A phenylalanine on a loop, set beside a run of β-strand, marked the site on the DUF4625 domain-containing protein that this 67-residue minibinder addressed.

Target sequence: MRRLLFICSSLLLIAIACNKDKFQTKPRIEIKSYSSKIVPFNSAFIVNLNCFDKEGDVQDSLIIIKNRQNIRTVATIRDTLRYKFPVFPNNSTTEIQAILDYQSILSAINPPTIPGSNPPMKENDTLILRFAVRDKAGNTSDTIQSEPIIVIR

Starting binder: QFNLEELLDSMVAKALKDGYKIIEKEDSDDEDNIYKVYILKDDDGTIVPFMLYKNGLLIRPTFKVDN

Predicted starting complex, target first:
Amino acid sequence: MRRLLFICSSLLLIAIACNKDKFQTKPRIEIKSYSSKIVPFNSAFIVNLNCFDKEGDVQDSLIIIKNRQNIRTVATIRDTLRYKFPVFPNNSTTEIQAILDYQSILSAINPPTIPGSNPPMKENDTLILRFAVRDKAGNTSDTIQSEPIIVIR
Amino acid sequence: QFNLEELLDSMVAKALKDGYKIIEKEDSDDEDNIYKVYILKDDDGTIVPFMLYKNGLLIRPTFKVDN
Repeated sequence: MRRLLFICSSLLLIAIACNKDKFQTKPRIEIKSYSSKIVPFNSAFIVNLNCFDKEGDVQDSLIIIKNRQNIRTVATIRDTLRYKFPVFPNNSTTEIQAILDYQSILSAINPPTIPGSNPPMKENDTLILRFAVRDKAGNTSDTIQSEPIIVIR
Repeated sequence: QFNLEELLDSMVAKALKDGYKIIEKEDSDDEDNIYKVYILKDDDGTIVPFMLYKNGLLIRPTFKVDN
């Protein structure tokens, strides 16, 4: 039993490593940190992304996808945002800090009033942010996502 | 109250005080939706760009730099 578990674990680790090598032609990102899961009224959201790329690939663009999770339906305009980088003299991108504006990106457009609220109130926005990067060779990373972010109205 | 352009200017001013030098400054490009770009470099050759986009995103990538 114990020897079979070690053998299976070793084979699993080898399989994971092989799959990882197979996918290393495209960049990979992960969320390093973000400012808060709760964004106060008129405040920015700050996210730091770690970038992992095989030798020499400079990131071409950052992709941000907004997924609205509001209880009441809100407009879903410009849900996929692409930010092309200027050309830089470098070998590779290691980290991206993105600072998202409240009005332009975070808050939903024309949220409905909560029925029966007195005084009239708007539902806070619930937002899942998804991120990807595209390198200059045209490879796009897998999409990663945040926890649900509450945007205070 | 929160203003990304003011934040950008503040970050660039602090970097200059810390000894970084501006090697490139680019204004507005409609095709790329860019409002402002500053590319700064330290004495070790580290590149520190700041990109402010018209639709309210400030991006600061970090690069690994050859010496």

All structures and binding outcomes here were computed, and none was measured. The binder's fourth strand paired with the target backbone between target S92 and D101, its sheet covered the loop phenylalanine, target F88, and its helix rested on target I99. Residues below belong to the binder unless marked as the target's.

## Round 1: N55G

N55G, in the turn before the fourth strand, left the ranking about level. Asparagine had packed against and hydrogen-bonded to target Y83, whereas glycine only grazed target S104 and I105. That hydrogen bond therefore seemed dispensable. The starting design remained the running best.

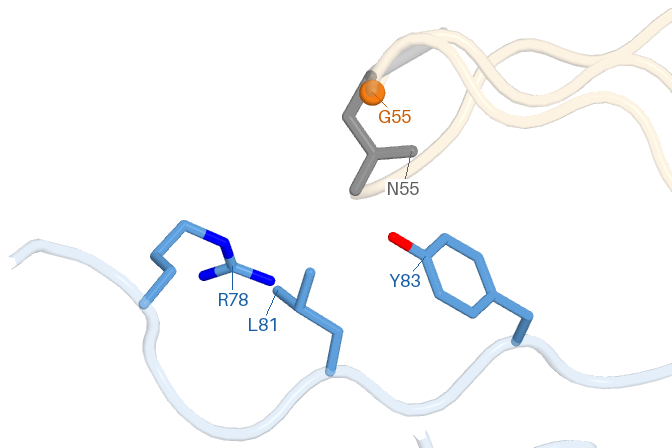
N55G beside target R78, L81 and Y83, with the old side chain gray, the new residue orange and the target blue. Only one of the repeated predictions is pictured each time, with dashes for its possible hydrogen bonds; only those that persist from model to model count as bonds in the text.

## Round 2: L4N and F63Q

With L4N in the helix and F63Q in the fourth strand, the design ranked far lower. Position 4 traded packing against target I99 and D101 for a hydrogen bond to the target I99 backbone. Glutamine gave up the ring's contacts with target F88 and T93 and merely brushed target E95. Lost hydrophobic packing at either position could have been responsible.

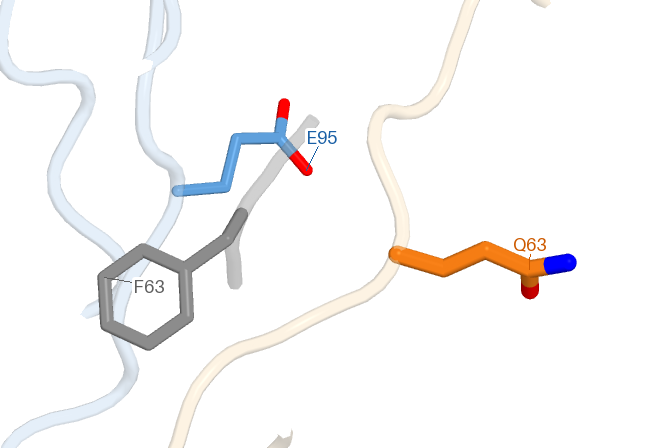
F63Q near target E95, with the old binder overlaid on the new pose.

## Round 3: I47K and F63H

The predicted effect of I47K, in the third strand, together with F63H was negative. Lysine reached target V87, where isoleucine had made no consistent contact. Histidine, more polar than phenylalanine, left target F88 and T93, while T62 and K64 lost backbone pairing with target T94 and S92. The strand's end appeared to loosen, though neither change was tested alone.

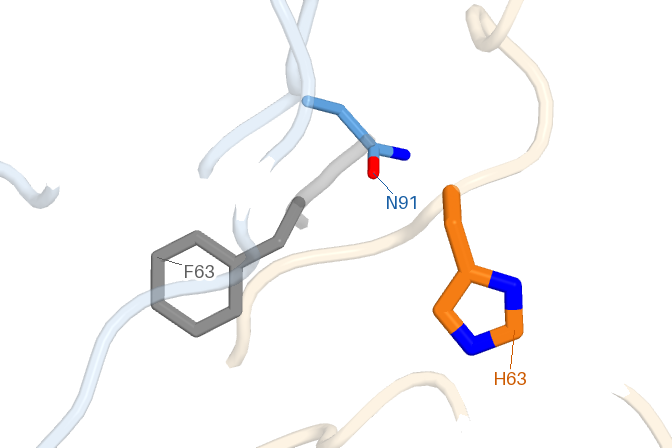
F63H near target N91, with the old binder overlaid on the new pose.

## Round 4: R60P

R60P, midway along the fourth strand, made binding far less likely, by the model. Arginine had paired its backbone with target Q97, and the variant could not be placed reliably. Proline lacks an amide hydrogen and distorts strands, so it probably broke the pairing.

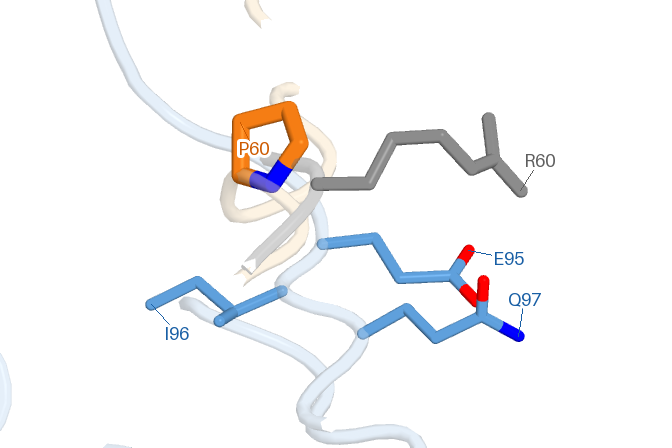
R60P laid onto the earlier pose, beside target E95, I96 and Q97.

## Round 5: K64W

K64W, just past the fourth strand, was expected to give a weaker binder. Lysine had paired with the target S92 backbone and lain against target T94, but tryptophan found no lasting partner. T62 also lost its pairing with target T94, and F63 left target F88, suggesting that the bulky ring unsettled its neighbours.

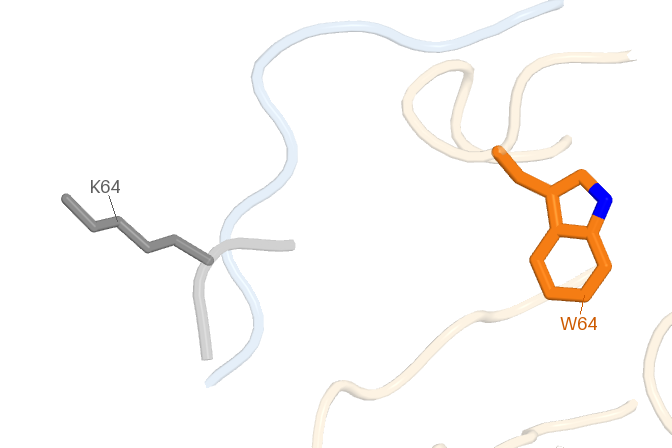
K64W, with the old binder overlaid on the new pose and no target residue near enough to draw.

## Round 6: L4K and F63V

Combining L4K with F63V had a strongly negative predicted effect. Lysine formed a salt bridge with target D101 but left target I99, and G56 lost backbone pairing with target D101. Valine still touched target F88, exchanging target T93 for N91. The new charge pair apparently could not offset the combined losses.

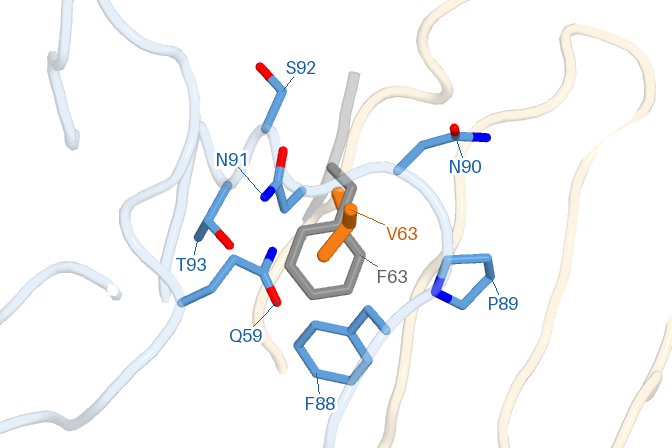
F63V among target Q59 and F88 through T93.

## Round 7: N55T

The turn variant N55T ranked lower. Threonine leaned on target R78 instead of target Y83. Since glycine had lost the same contacts without penalty, backbone shape was the likelier cause: asparagine and glycine readily adopt turn conformations that β-branched threonine resists.

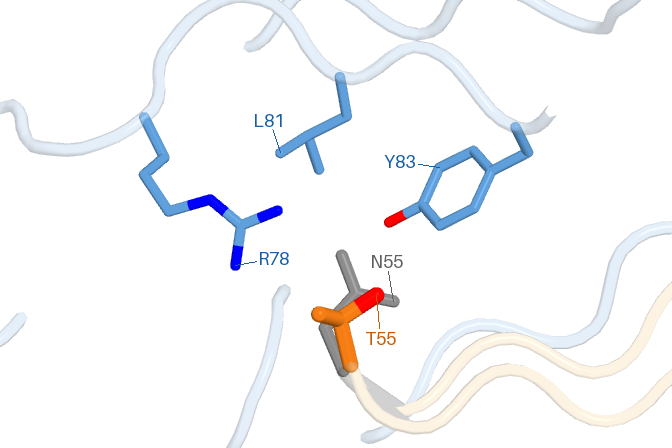
N55T beside target R78, L81 and Y83.

## Round 8: Q1S and L57V

With Q1S at the amino terminus and L57V in the fourth strand, the design ranked higher and became the running best. Position 1 only skimmed target N42 before and after. Leucine had contacted target I64, Y83, A98 and L100; valine kept target Y83 and L100 and added target I105, while P61 met target F88. Valine's preference for strands may have helped, but its contribution was not isolated. Both changes were carried forward.

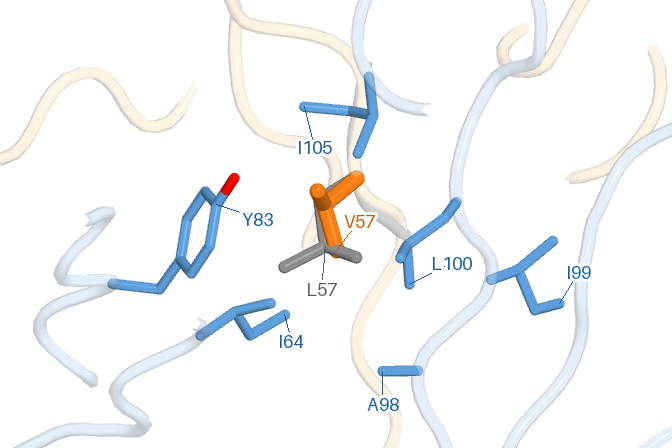
L57V among target I64, Y83, A98, L100 and I105.

## Round 9: F2I

F2I, in the opening loop, had essentially no predicted effect and was not kept. Phenylalanine had rested on target A44, while isoleucine made no persistent contact, so this peripheral packing seemed to matter little.

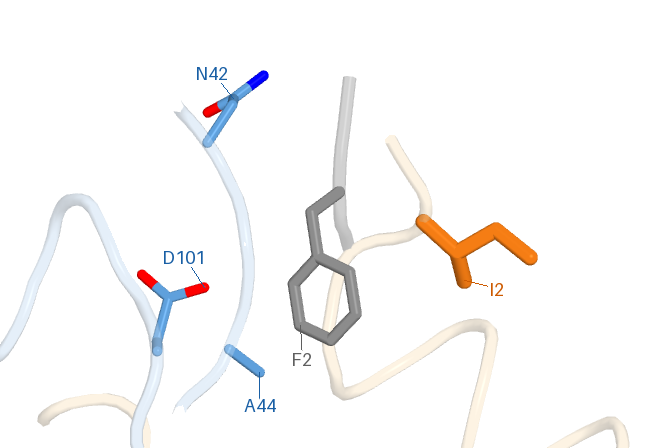
F2I near target N42, A44 and D101.

## Round 10: Y53I

Y53I, in the third strand, was expected to produce a much weaker binder. Tyrosine had packed against target Y83 and K84 and hydrogen-bonded to the latter's backbone. No dependable complex emerged with isoleucine, perhaps because it offered neither the ring's reach nor its hydroxyl.

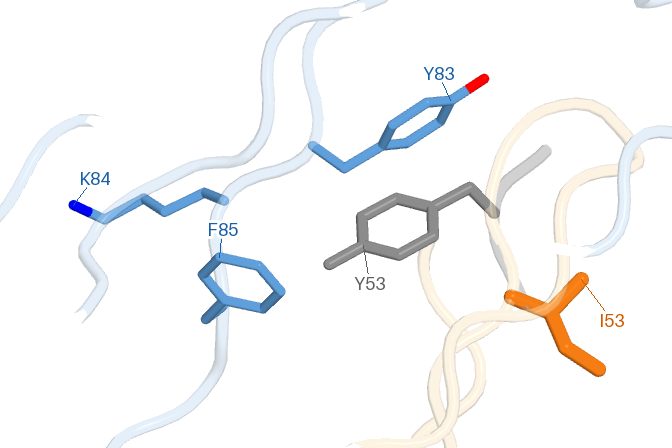
Y53I beside target Y83, K84 and F85.

## Round 11: F2H

The F2H variant ranked about level with the running best, which stayed in place. Histidine left target A44 and scarcely reached target D101, and P61 slipped off target F88. Position 2 again looked tolerant.

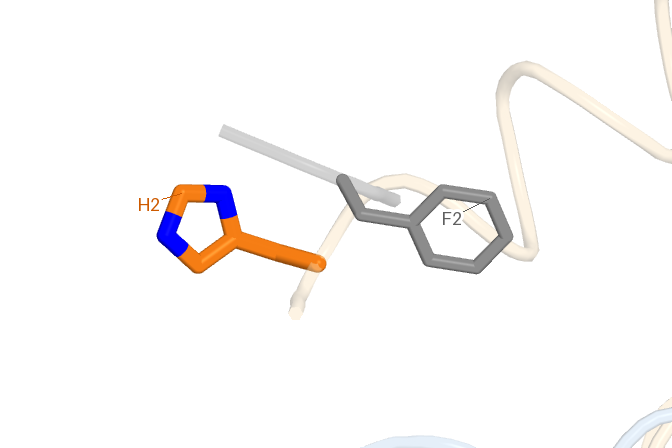
F2H, with the old binder overlaid on the new pose and no target residue in drawing range.

## Round 12: M51F

M51F, in the third strand, left binding about as likely, by the model, and was not retained. Phenylalanine covered target F85, P86 and F88 as methionine had, although P49 and P61 lost touch with target F88. Either hydrophobic side chain seemed to suit this nonpolar patch.

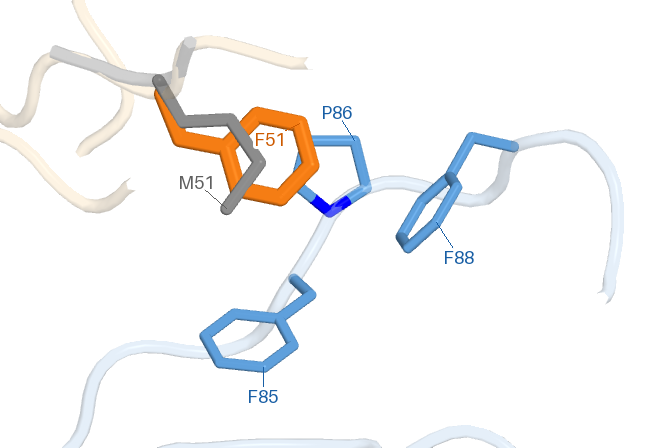
M51F against target F85, P86 and F88.

## Round 13: L7G and F63Y

Together, L7G in the helix and F63Y lowered the ranking. Glycine removed leucine's packing on target I99 and may have destabilized the helix. Tyrosine kept target F88 and T93, exchanging target S92 for N91, and F2 gained backbone pairing with target N42. The contacts cast more suspicion on glycine, without clearing tyrosine.

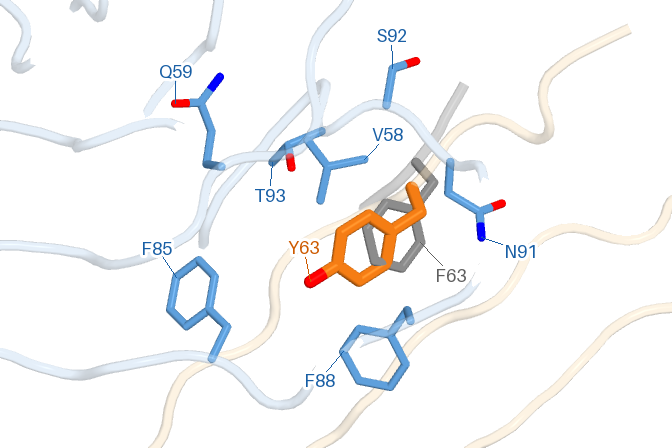
F63Y among target F85, F88, N91, S92 and T93.

## Round 14: I47W

For I47W, in the third strand, the predicted effect was large and negative. Isoleucine had only grazed target P89, and the variant had no reliable placement. So slight a contact did not explain the result, though tryptophan may have crowded the target loop.

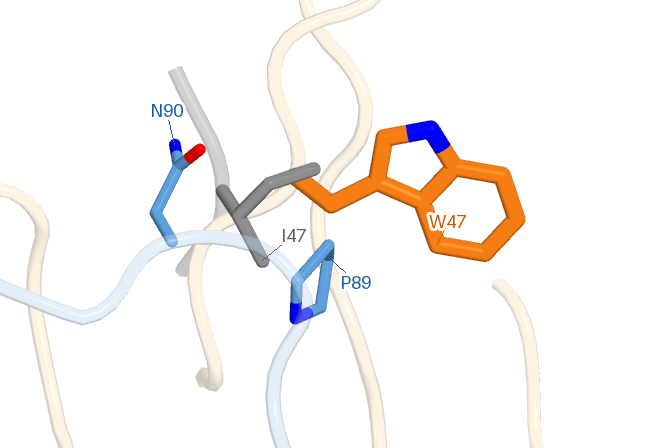
I47W laid onto the earlier pose, near target P89 and N90.

## Round 15: V57Y

V57Y, in the fourth strand, ranked far below the running best. Valine had nestled among target Y83, L100 and I105, whereas tyrosine left the binding geometry uncertain. A space that accepted leucine and valine was probably too tight for a large, polar-tipped ring.

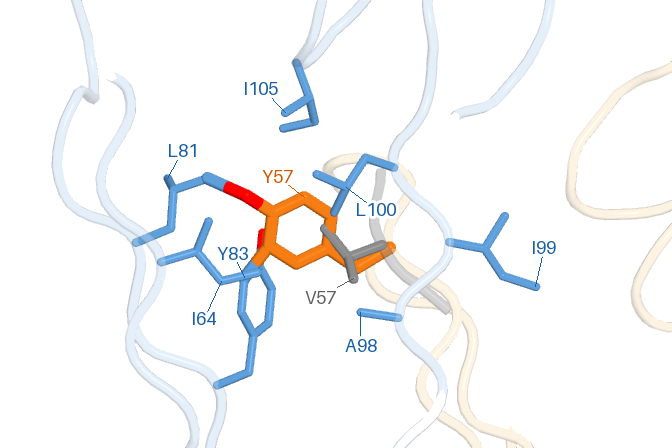
V57Y among target I64, L81, Y83, L100 and I105.

## Round 16: K64Y

By the model, the loop variant K64Y was far less likely to bind. Lysine had paired with the target S92 backbone, but tyrosine yielded no convincing arrangement. Taken with K64W, this suggested that large aromatics fitted poorly at the strand's exit.

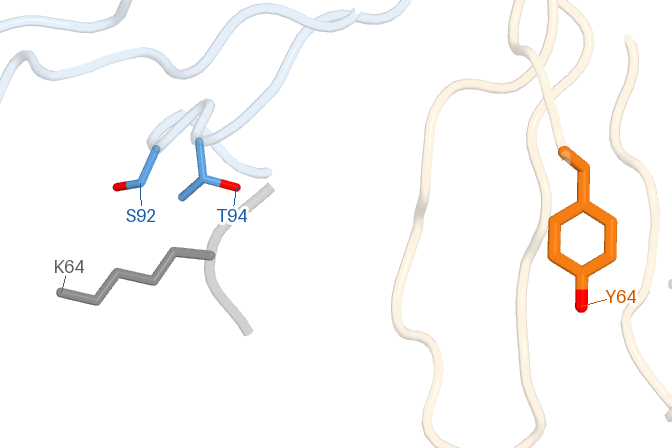
K64Y laid onto the earlier pose, beside target S92 and T94.

## Round 17: I59T and K64Y

Pairing I59T, in the fourth strand, with K64Y was expected to give a far weaker binder. Isoleucine had packed against target L62, Y83 and F85, and lysine had paired with target S92; the variant's position was unresolved. Polar threonine might suit that hydrophobic cluster poorly, but K64Y alone had already brought a large drop, so threonine's effect remained unknown.

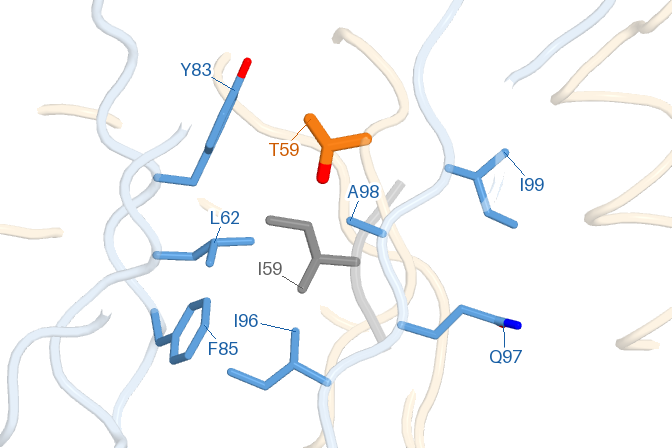
I59T laid onto the earlier pose, near target L62, Y83, F85 and I96.

## Round 18: P61K

P61K, in the fourth strand, ranked far higher and became the running best. Proline had touched target F88, while lysine stretched along target F85, F88, T94 and I96. Farther on, V65 met target P89 and D66 paired with the target N90 backbone. V57 lost target L100, R60 its side-chain hydrogen bond with target Q97, and T62 its backbone pairing with target T94. Lysine's long hydrocarbon stem probably covered the nonpolar surface better, and removing proline may have relaxed the strand.

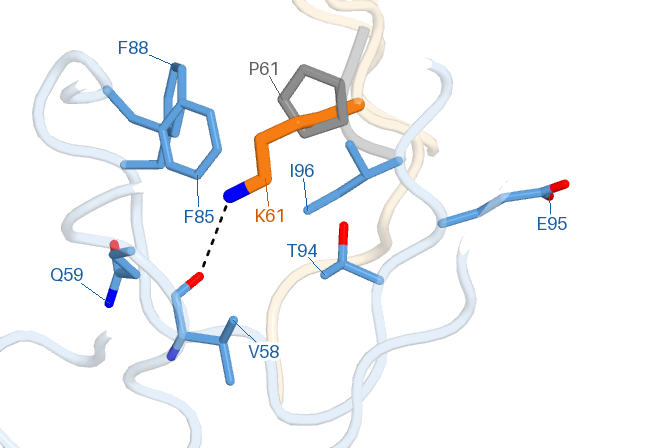
P61K among target F85, F88, T94 and I96.

## The resulting design

The best design overall carried Q1S, L57V and P61K. It ranked far above the start, and its interface was predicted with confidence.

Final binder: SFNLEELLDSMVAKALKDGYKIIEKEDSDDEDNIYKVYILKDDDGTIVPFMLYKNGVLIRKTFKVDN

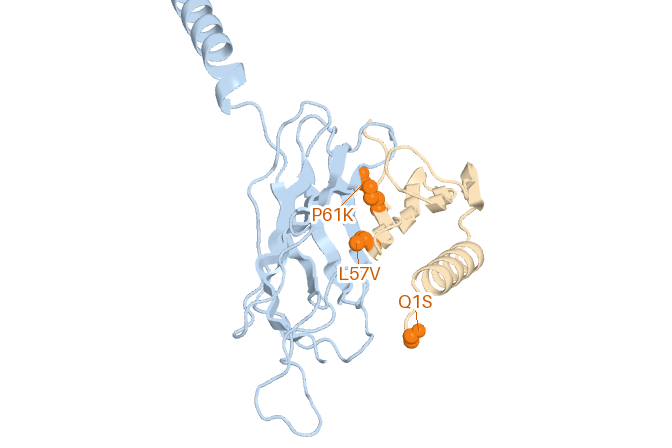
The final complex, with the target pale blue, the binder pale orange and the side chains changed by Q1S, L57V and P61K as orange spheres.

The predictions favored a binder that paired its backbone with the target's, through positions 56, 58, 60 and 62 against target D101, I99, Q97 and E95, with D66 reaching target N90. Around that pairing they favored nonpolar cover: a compact aliphatic residue at 57, isoleucine at 59, methionine or phenylalanine at 51, and long-stemmed lysine at 61, together spanning target Y83, F85 and F88. Tyrosine was preferred at 53 and lysine at 64. Phenylalanine at 63 and leucines at 4 and 7 also looked worth keeping, though only paired changes tested them. Position 2 was forgiving.

The predictions disfavored proline within the pairing strand, threonine in the turn at 55, and large aromatics at 47, 57 and 64.